# A minibinder against a SagB/ThcOx family dehydrogenase

A lone aspartate supplies the only charge on an otherwise leucine- and tyrosine-rich patch of a SagB/ThcOx family dehydrogenase from Massilia eburnea. This patch was the target of a 71-residue minibinder. No experiments informed this work: all structures and binding effects are computational predictions.

Target sequence: MSMVDILRRRCSQRTFAPASLPLYQLSRLLWAAAGYNRPDHRTAPSAYNNQETDVYVALKEGLYCYDAGLNLLLNVNAEDIRHLTGTQDFVADAPVNLIFVADLARMQLVEPDEMLQMAAIAAGCMSQNVALMCAAEGLASVPRALIDRERLAAAMGLGLNQHILLAQSIGEPMPARANGAGA

Starting binder: MEDDDSYIISVDPSNRKKPKLYAQNKETGKTIIFLWPDLNGDELLEKAKKKYSEEVVKLLEKVIEEYKKLQ

Predicted starting complex, target first:
């Protein structure tokens, strides 16, 4: 499948089958977001290679943080917080919700009043990599900014330097016929 | 150090392509899910020792050991 074909397929989809994603798919999506495709450099760019954005994964079985170097998810807590990852109803229905969190303490050579803007640009690149991978693999995804960030940050135990930039819901698409819509 | 009684190591075969590899310290609740498949286990343990506590390193070690049994 060509890159042009993938770009033609990419779209925001907000209806998800309840099935969990296989770990190999989740691993590829996380790698697309924040993985290393060469030593000390991520697939997505960041200002001065600060790599300031961490990817958290909200699953039915708990909240995890992705460590790309070790290719693992480290548990943050055991609570299903998917319903907190956005203000829209469908977020709790998605089997995977990614949360992009900048740690401003990791940002070097960026003026304080520009840090969030530069981090948001980088997180957008990360989220788009995920969306393209989803399109290539037949998965539904939608990036989201409608988030009660204060409530979500408290539930995640985030510190003062950590800022939620956006979230992204991911799952197998729900066919229109399965939802009672026409074929 | 062998402390298998202090850890829960679980393999969930319901994922037909790759089983879910999970490790938890029963005393602290610290938990990892190993996402493999593209990494060398010995290199992973060396990197983990530089970044994480001995508790996390032991969880990863047990997960890698259990993964090898599935090969």
């Amino acid at each position: 499948m060509s890159m042009v074909d993938i770009l033609r397929r990419r779209c925001s989809q907000r209806t998800f089958a309840p099935a969990s994603l296989p770990l190999y798919q989740l691993s590829r999506l996380l790698w697309a977001a924040a993985g290393y495709n060469r030593p000390d450099h991520r697939t997505a760019p960041s200002a001065y290679n600060n790599q300031e954005t961490d990817v958290y994964v909200a699953l039915k079985e708990g909240l995890y943080c992705y460590d790309a170097g070790l290719n693992l998810l480290l548990n943050v807590n055991a609570e299903d917080i998917r319903h907190l990852t956005g203000t829209q109803d469908f977020v709790a229905d998605a089997p995977v919700n990614l949360i992009f969190v900048a740690d401003l303490a990791r940002m070097q050579l960026v003026e304080p009043d520009e840090m969030l803007q530069m981090a948001a640009i980088a997180a957008g690149c990360m989220s788009q990599n995920v969306a393209l991978m989803c399109a290539a693999e037949g998965l539904a995804s939608v990036p989201r900014a409608l988030i009660d960030r204060e409530r979500l940050a408290a539930a995640m135990g985030l510190g003062l330097n950590q800022h939620i930039l956006l979230a992204q819901s991911i799952g197998e698409p729900m066919p229109a016929r399965a939802n009672g819509a026409g074929a | 150090m062998e402390d298998d009684d202090s850890y829960i190591i679980s393999v969930d075969p319901s994922n037909r392509k790759k089983p879910k590899l999970y490790a938890q310290n029963k005393e602290t609740g610290k938990t990892i899910i190993f996402l493999w498949p593209d990494l060398n286990g010995d290199e992973l343990l060396e990197k983990a020792k530089k970044k994480y506590s001995e508790e996390v390193v032991k969880l990863l070690e047990k997960v890698i050991e259990e993964y090898k049994k599935l090969q």

The binder's third strand paired with a target strand, with T31, I33 and the following loop residue L35 forming backbone hydrogen bonds to target N75, L73 and N71, respectively. Binder L44 and A48 rested on target L70, while K51 and Y52 engaged the aspartate, D67. A script chose the mutations, and each candidate was compared with the baseline, the best design up to that point. Mutated positions always belong to the binder.

## K20→I/K30→H

K20, in the second strand, lay against target L23, and K30, in the third, grazed target L74. Predicted engagement of the target persisted essentially unchanged, and the baseline stood. I20 reached target Y24 as well as L23, H30 had no stable partner, and binder K47 met target L70. The extra nonpolar contact brought no evident net benefit.

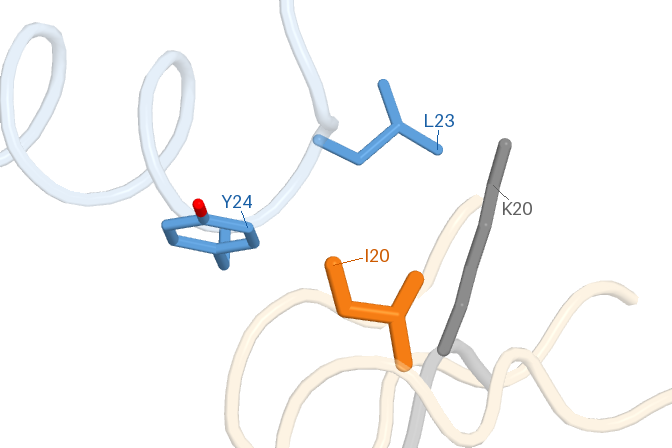
K20→I beside target L23 and Y24, with the old side chain gray, the new one orange and target residues blue. Each close-up shows one of several predicted models, with close polar atoms joined by dashes; the text counts only contacts that most of the models share.

## L59→M

L59, in the third helix, had no lasting contact with the target. With methionine there, the binder was predicted to bind neither more tightly nor more weakly, and the mutation was set aside. The variant could not be placed confidently on the target, so this apparent tolerance is uncertain.

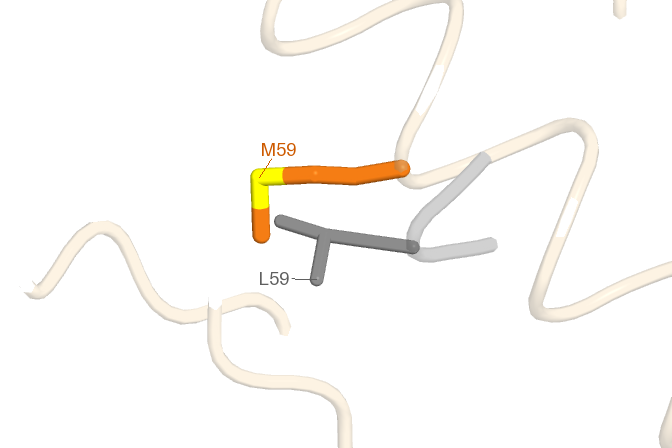
L59→M, with no target residue near enough to draw.

## L35→P

L35 nestled among target S27, Y66, N71, L72 and L73, and its backbone bonded to that of N71. Introducing proline lowered the predicted affinity, and leucine stayed. No reliable binding geometry emerged. Proline lacks an amide hydrogen and restricts the backbone, so it may have disturbed the strand pairing while also filling less space.

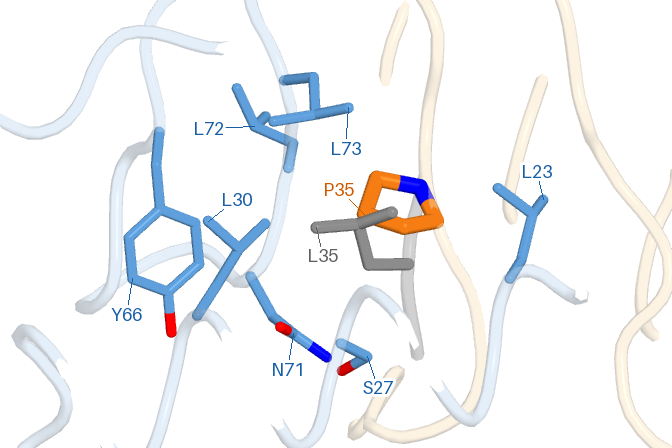
L35→P among target L23, S27, L30, Y66, N71, L72 and L73.

## D38→I

The loop residue D38 made no steady contact with the target. The isoleucine variant had higher computed affinity and became the baseline. I38 also stayed clear of the target, but binder W36 gained packing on target Y24 and a backbone hydrogen bond to S27, and binder P37 gained one to N71. Binder Y52 lost its packing on target D67. The benefit was probably indirect, through a resettling of the loop.

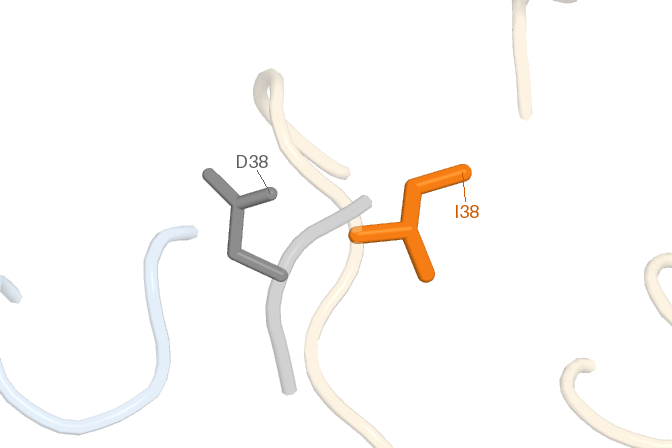
D38→I, with no target residue within drawing distance.

## L35→A

In the new baseline, L35 touched target L23 in addition to its earlier partners. Alanine was predicted to weaken binding greatly and was rejected. The complex could not be modelled with confidence, but a single methyl group would plausibly leave much of this largely hydrophobic pocket empty.

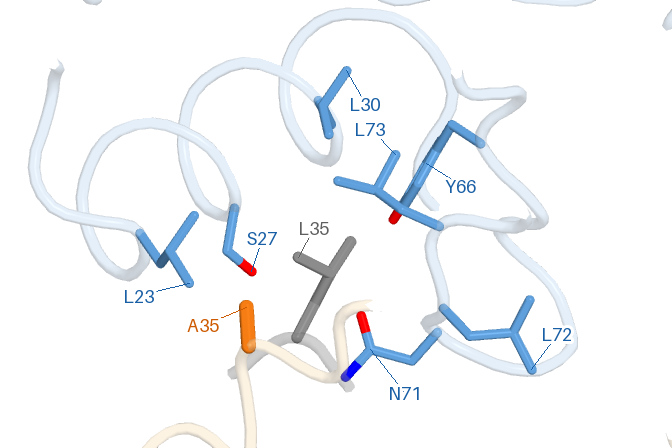
L35→A among target L23, S27, L30, Y66, N71, L72 and L73.

## K47→Q

K47, in the second helix, brushed target G69 and L70. Glutamine was expected to leave affinity about intact and was not adopted. Q47 had no persistent contact, suggesting that neither the lysine's charge nor its glancing touch contributed much.

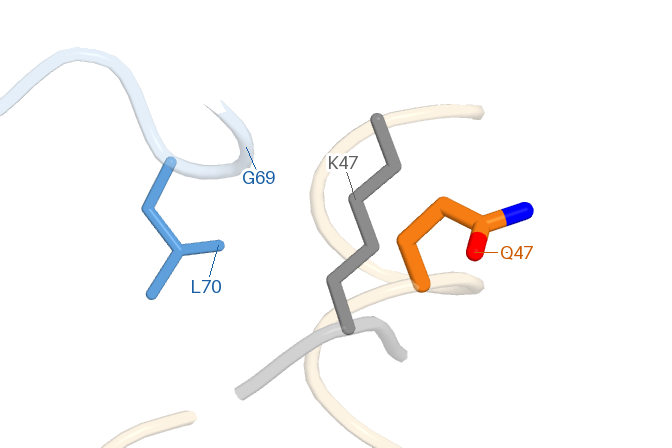
K47→Q near target G69 and L70.

## I32→A/Y52→F

I32, in the third strand, packed against target L72 and L74, while the loop residue Y52 hydrogen-bonded to target D67 and leaned on L70. Predicted engagement waned sharply, and both mutations were discarded. No dependable pose was obtained. Alanine removes hydrophobic bulk and phenylalanine removes the hydroxyl suited to the aspartate, so either or both could have been responsible.

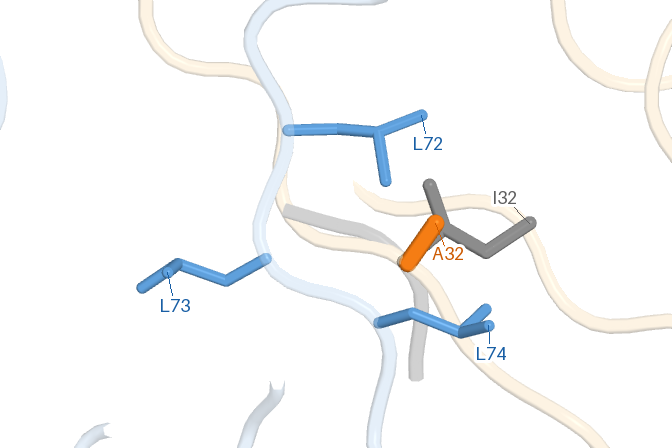
I32→A beside target L72, L73 and L74.

## F34→Y

F34, in the third strand, only skimmed target L23, N71 and L72. Once tyrosine was introduced, the design became a weaker binder in the model, and phenylalanine remained. Y34 packed on target N71, and binder K30 and T31 gained contacts with L74 and N75, respectively. However, binder I32 lost target L74 and W36 lost Y24, so accommodating the hydroxyl may have cost more useful nonpolar packing.

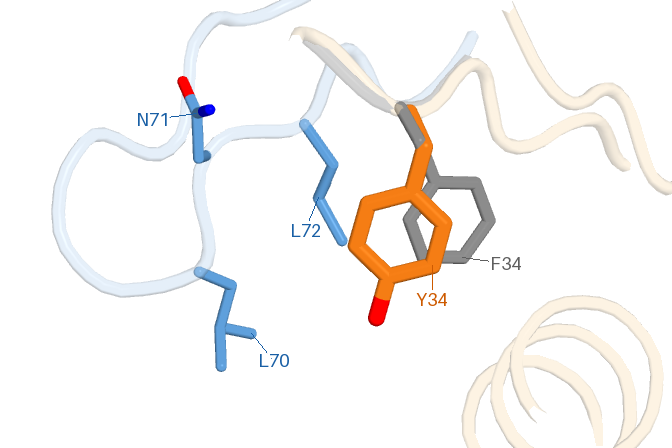
F34→Y beside target L70, N71 and L72.

## S14→T/Y22→T

Neither S14, in a loop, nor Y22, in the second strand, touched the target consistently. Introducing both threonines raised the predicted affinity substantially, and the pair was carried forward. Neither made a steady contact, and binder L35 lost its packing on target S27. The contacts do not explain the gain, and neither mutation can be credited alone.

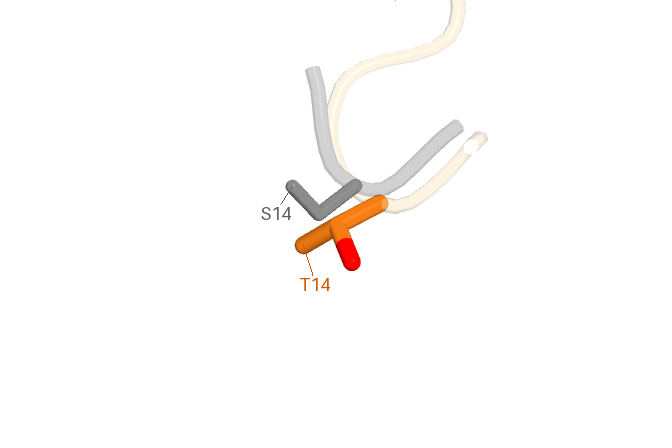
S14→T, with no target residue close enough to show.

## L35→Y/L60→M

L35 now packed against target L23, Y66, N71, L72 and L73, retaining its backbone bond to N71, while L60 in the third helix grazed target L70 and L72. The double variant's computed affinity was far lower, and the baseline held. Its placement was unreliable. Burying a tyrosine hydroxyl in a mostly nonpolar pocket could be costly, but the methionine may also have contributed.

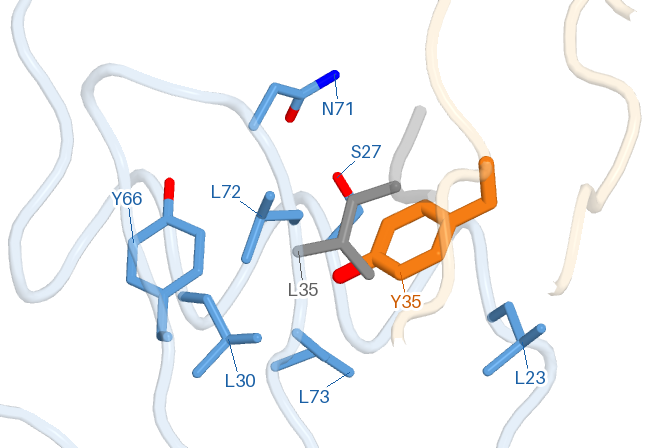
L35→Y among target L23, S27, L30, Y66, N71, L72 and L73.

## W36→G

The loop residue W36 lay on target Y24 and made backbone hydrogen bonds to S27 and N71. Glycine was predicted to strengthen binding and entered the baseline. G36 only brushed N71, but binder L35 regained target S27 and K47 packed on L70. Binder I32 lost target L72 and L74, and F34 lost L72. These losses make the gain hard to explain, although a more flexible loop may have seated residue 35 better.

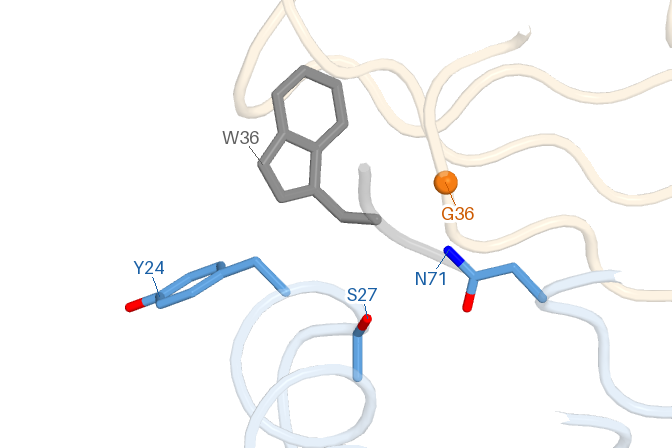
W36→G near target Y24, S27 and N71.

## V56→I

V56, in the third helix, packed on target L74. Isoleucine was expected to lower affinity severely and was not retained. Although larger, I56 scarcely reached L74, while binder I32 recovered target L72 and L74, and F34 recovered L72. The extra methylene may have shifted the helix out of a close fit.

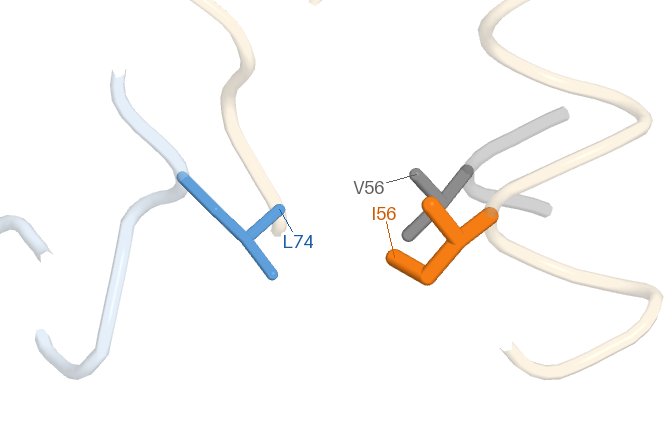
V56→I beside target L74.

## L35→F

At this stage, L35 packed on target S27, Y66 and N71 and kept its backbone bond to N71. Predicted engagement intensified with phenylalanine, which joined the baseline. F35 preserved those interactions and also reached L30, L72 and L73. Binder K20, I32 and F34 gained packing on target Y24, L74 and L72, respectively. A broad, nonpolar ring apparently filled the space between the target's helix and strands more completely.

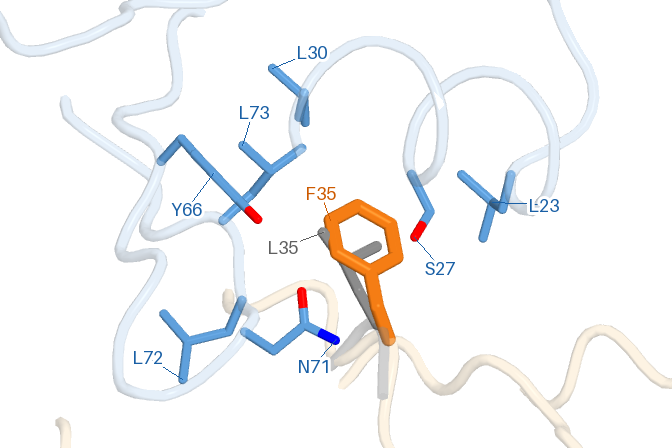
L35→F among target L23, S27, L30, Y66, N71, L72 and L73.

## A48→M

A48, in the second helix, made only marginal contact with target L70. With methionine in its place, the binder was predicted to bind more weakly, and alanine was kept. M48 did pack on L70, and binder I32 and I38 gained target L72 and N71, respectively, but F34 lost L72. The longer side chain may have nudged the helix away from its preferred position.

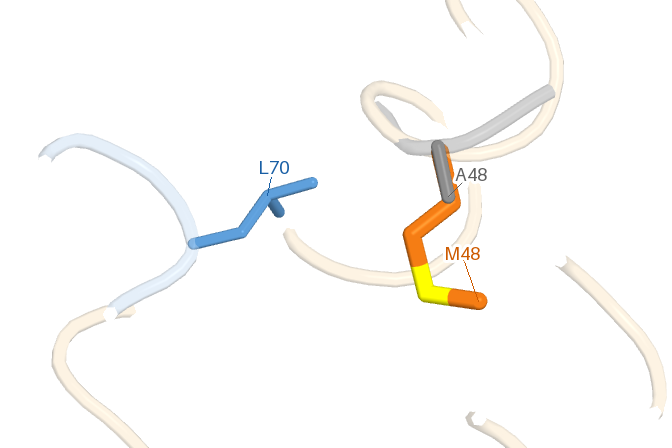
A48→M beside target L70.

## A48→L

The same alanine, still just touching target L70, was next exchanged for leucine. This reduced the predicted affinity, leaving the baseline in place. L48 packed on L70 and binder I32 gained target L72, whereas K47 lost L70 and Y52 lost its packing on D67. Both substitutions at this position suggested that added bulk disturbed neighbouring contacts.

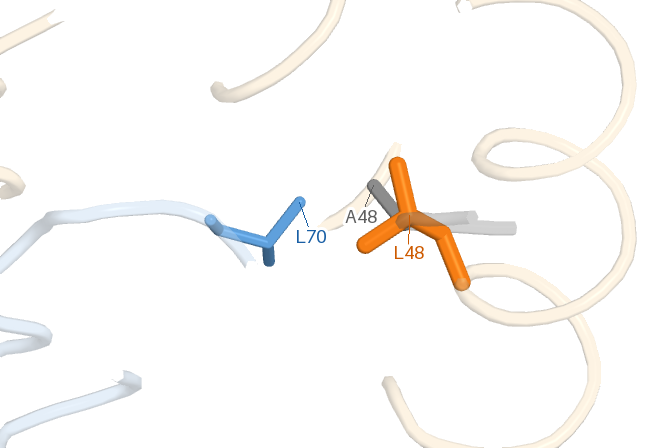
A48→L beside target L70.

## T31→V

T31, in the third strand, packed on target Y64 and N75 and paired with the N75 backbone. The valine variant had similar computed affinity and was not carried forward. V31 kept these interactions and added another backbone hydrogen bond to N75. Valine closely matches threonine in shape, so the hydroxyl was probably dispensable.

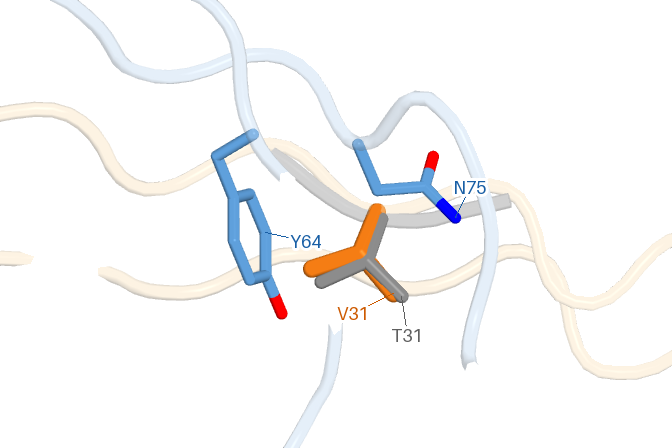
T31→V beside target Y64 and N75.

## F35→M

F35 contacted target S27, L30, Y66, N71, L72 and L73, with a backbone bond to N71. Methionine was predicted to weaken binding, so phenylalanine stayed. M35 reached the same partners, but binder K20 lost target Y24 and F34 lost L72. A flexible chain probably supported the surrounding interface less well than a rigid ring.

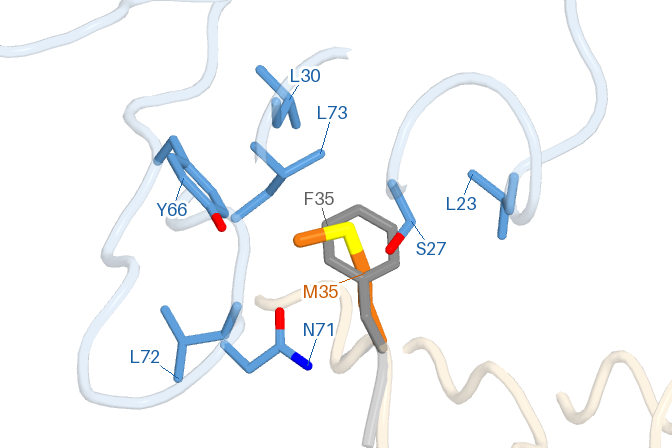
F35→M among target L23, S27, L30, Y66, N71, L72 and L73.

## E66→V

Binder E66, in the third helix, had no regular contact with the target. Valine was expected to leave affinity largely unaffected and was not adopted. V66 likewise found no partner, consistent with a position outside the interface.

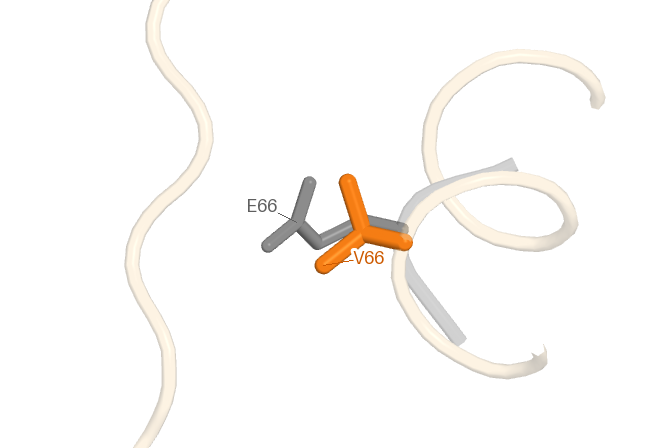
E66→V, with no target residue near enough to include.

## The resulting design

The best design combined S14→T/Y22→T/L35→F/W36→G/D38→I. It was predicted to bind far better than the starting binder, with a confidently modelled interface in which T14 now packed on target Y24 and the G36 backbone bonded to N71.

Final binder: MEDDDSYIISVDPTNRKKPKLTAQNKETGKTIIFFGPILNGDELLEKAKKKYSEEVVKLLEKVIEEYKKLQ

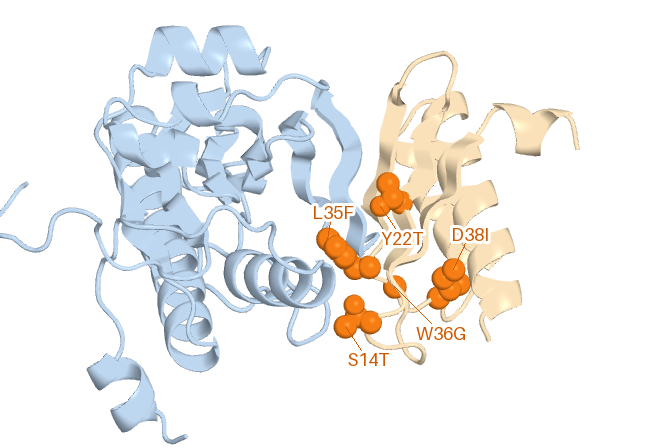
The final complex, with the target pale blue, the binder pale orange and side chains that differ from the start shown as orange spheres.

## What the target wants

The predictions favored a binder that paired its backbone with target N75, L73 and N71 through positions 31, 33 and 35. Position 35 was best served by phenylalanine, which reached across to target S27, L30 and Y66. Leucine, methionine, proline and alanine fared worse, as did tyrosine in a double mutant. Position 31 accepted threonine or valine, and phenylalanine was preferred to tyrosine at 34. The untested I33 supplied hydrophobic packing on target L23, Y64 and L73.

Around this strand, the models favored close fit over bulk: alanine at 48 facing target L70, valine at 56 against L74, and glycine at 36. Binder I32 on target L74 and the Y52 hydrogen bond to D67 appeared worth preserving, although they were tested only together, and the K51 salt bridge to D67 was never varied. Isoleucine at 38 and the threonine pair at 14 and 22 improved predicted binding without steady contacts of their own when introduced. The predictions argued chiefly against shrinking or kinking residue 35 and against enlarging residues 48 and 56.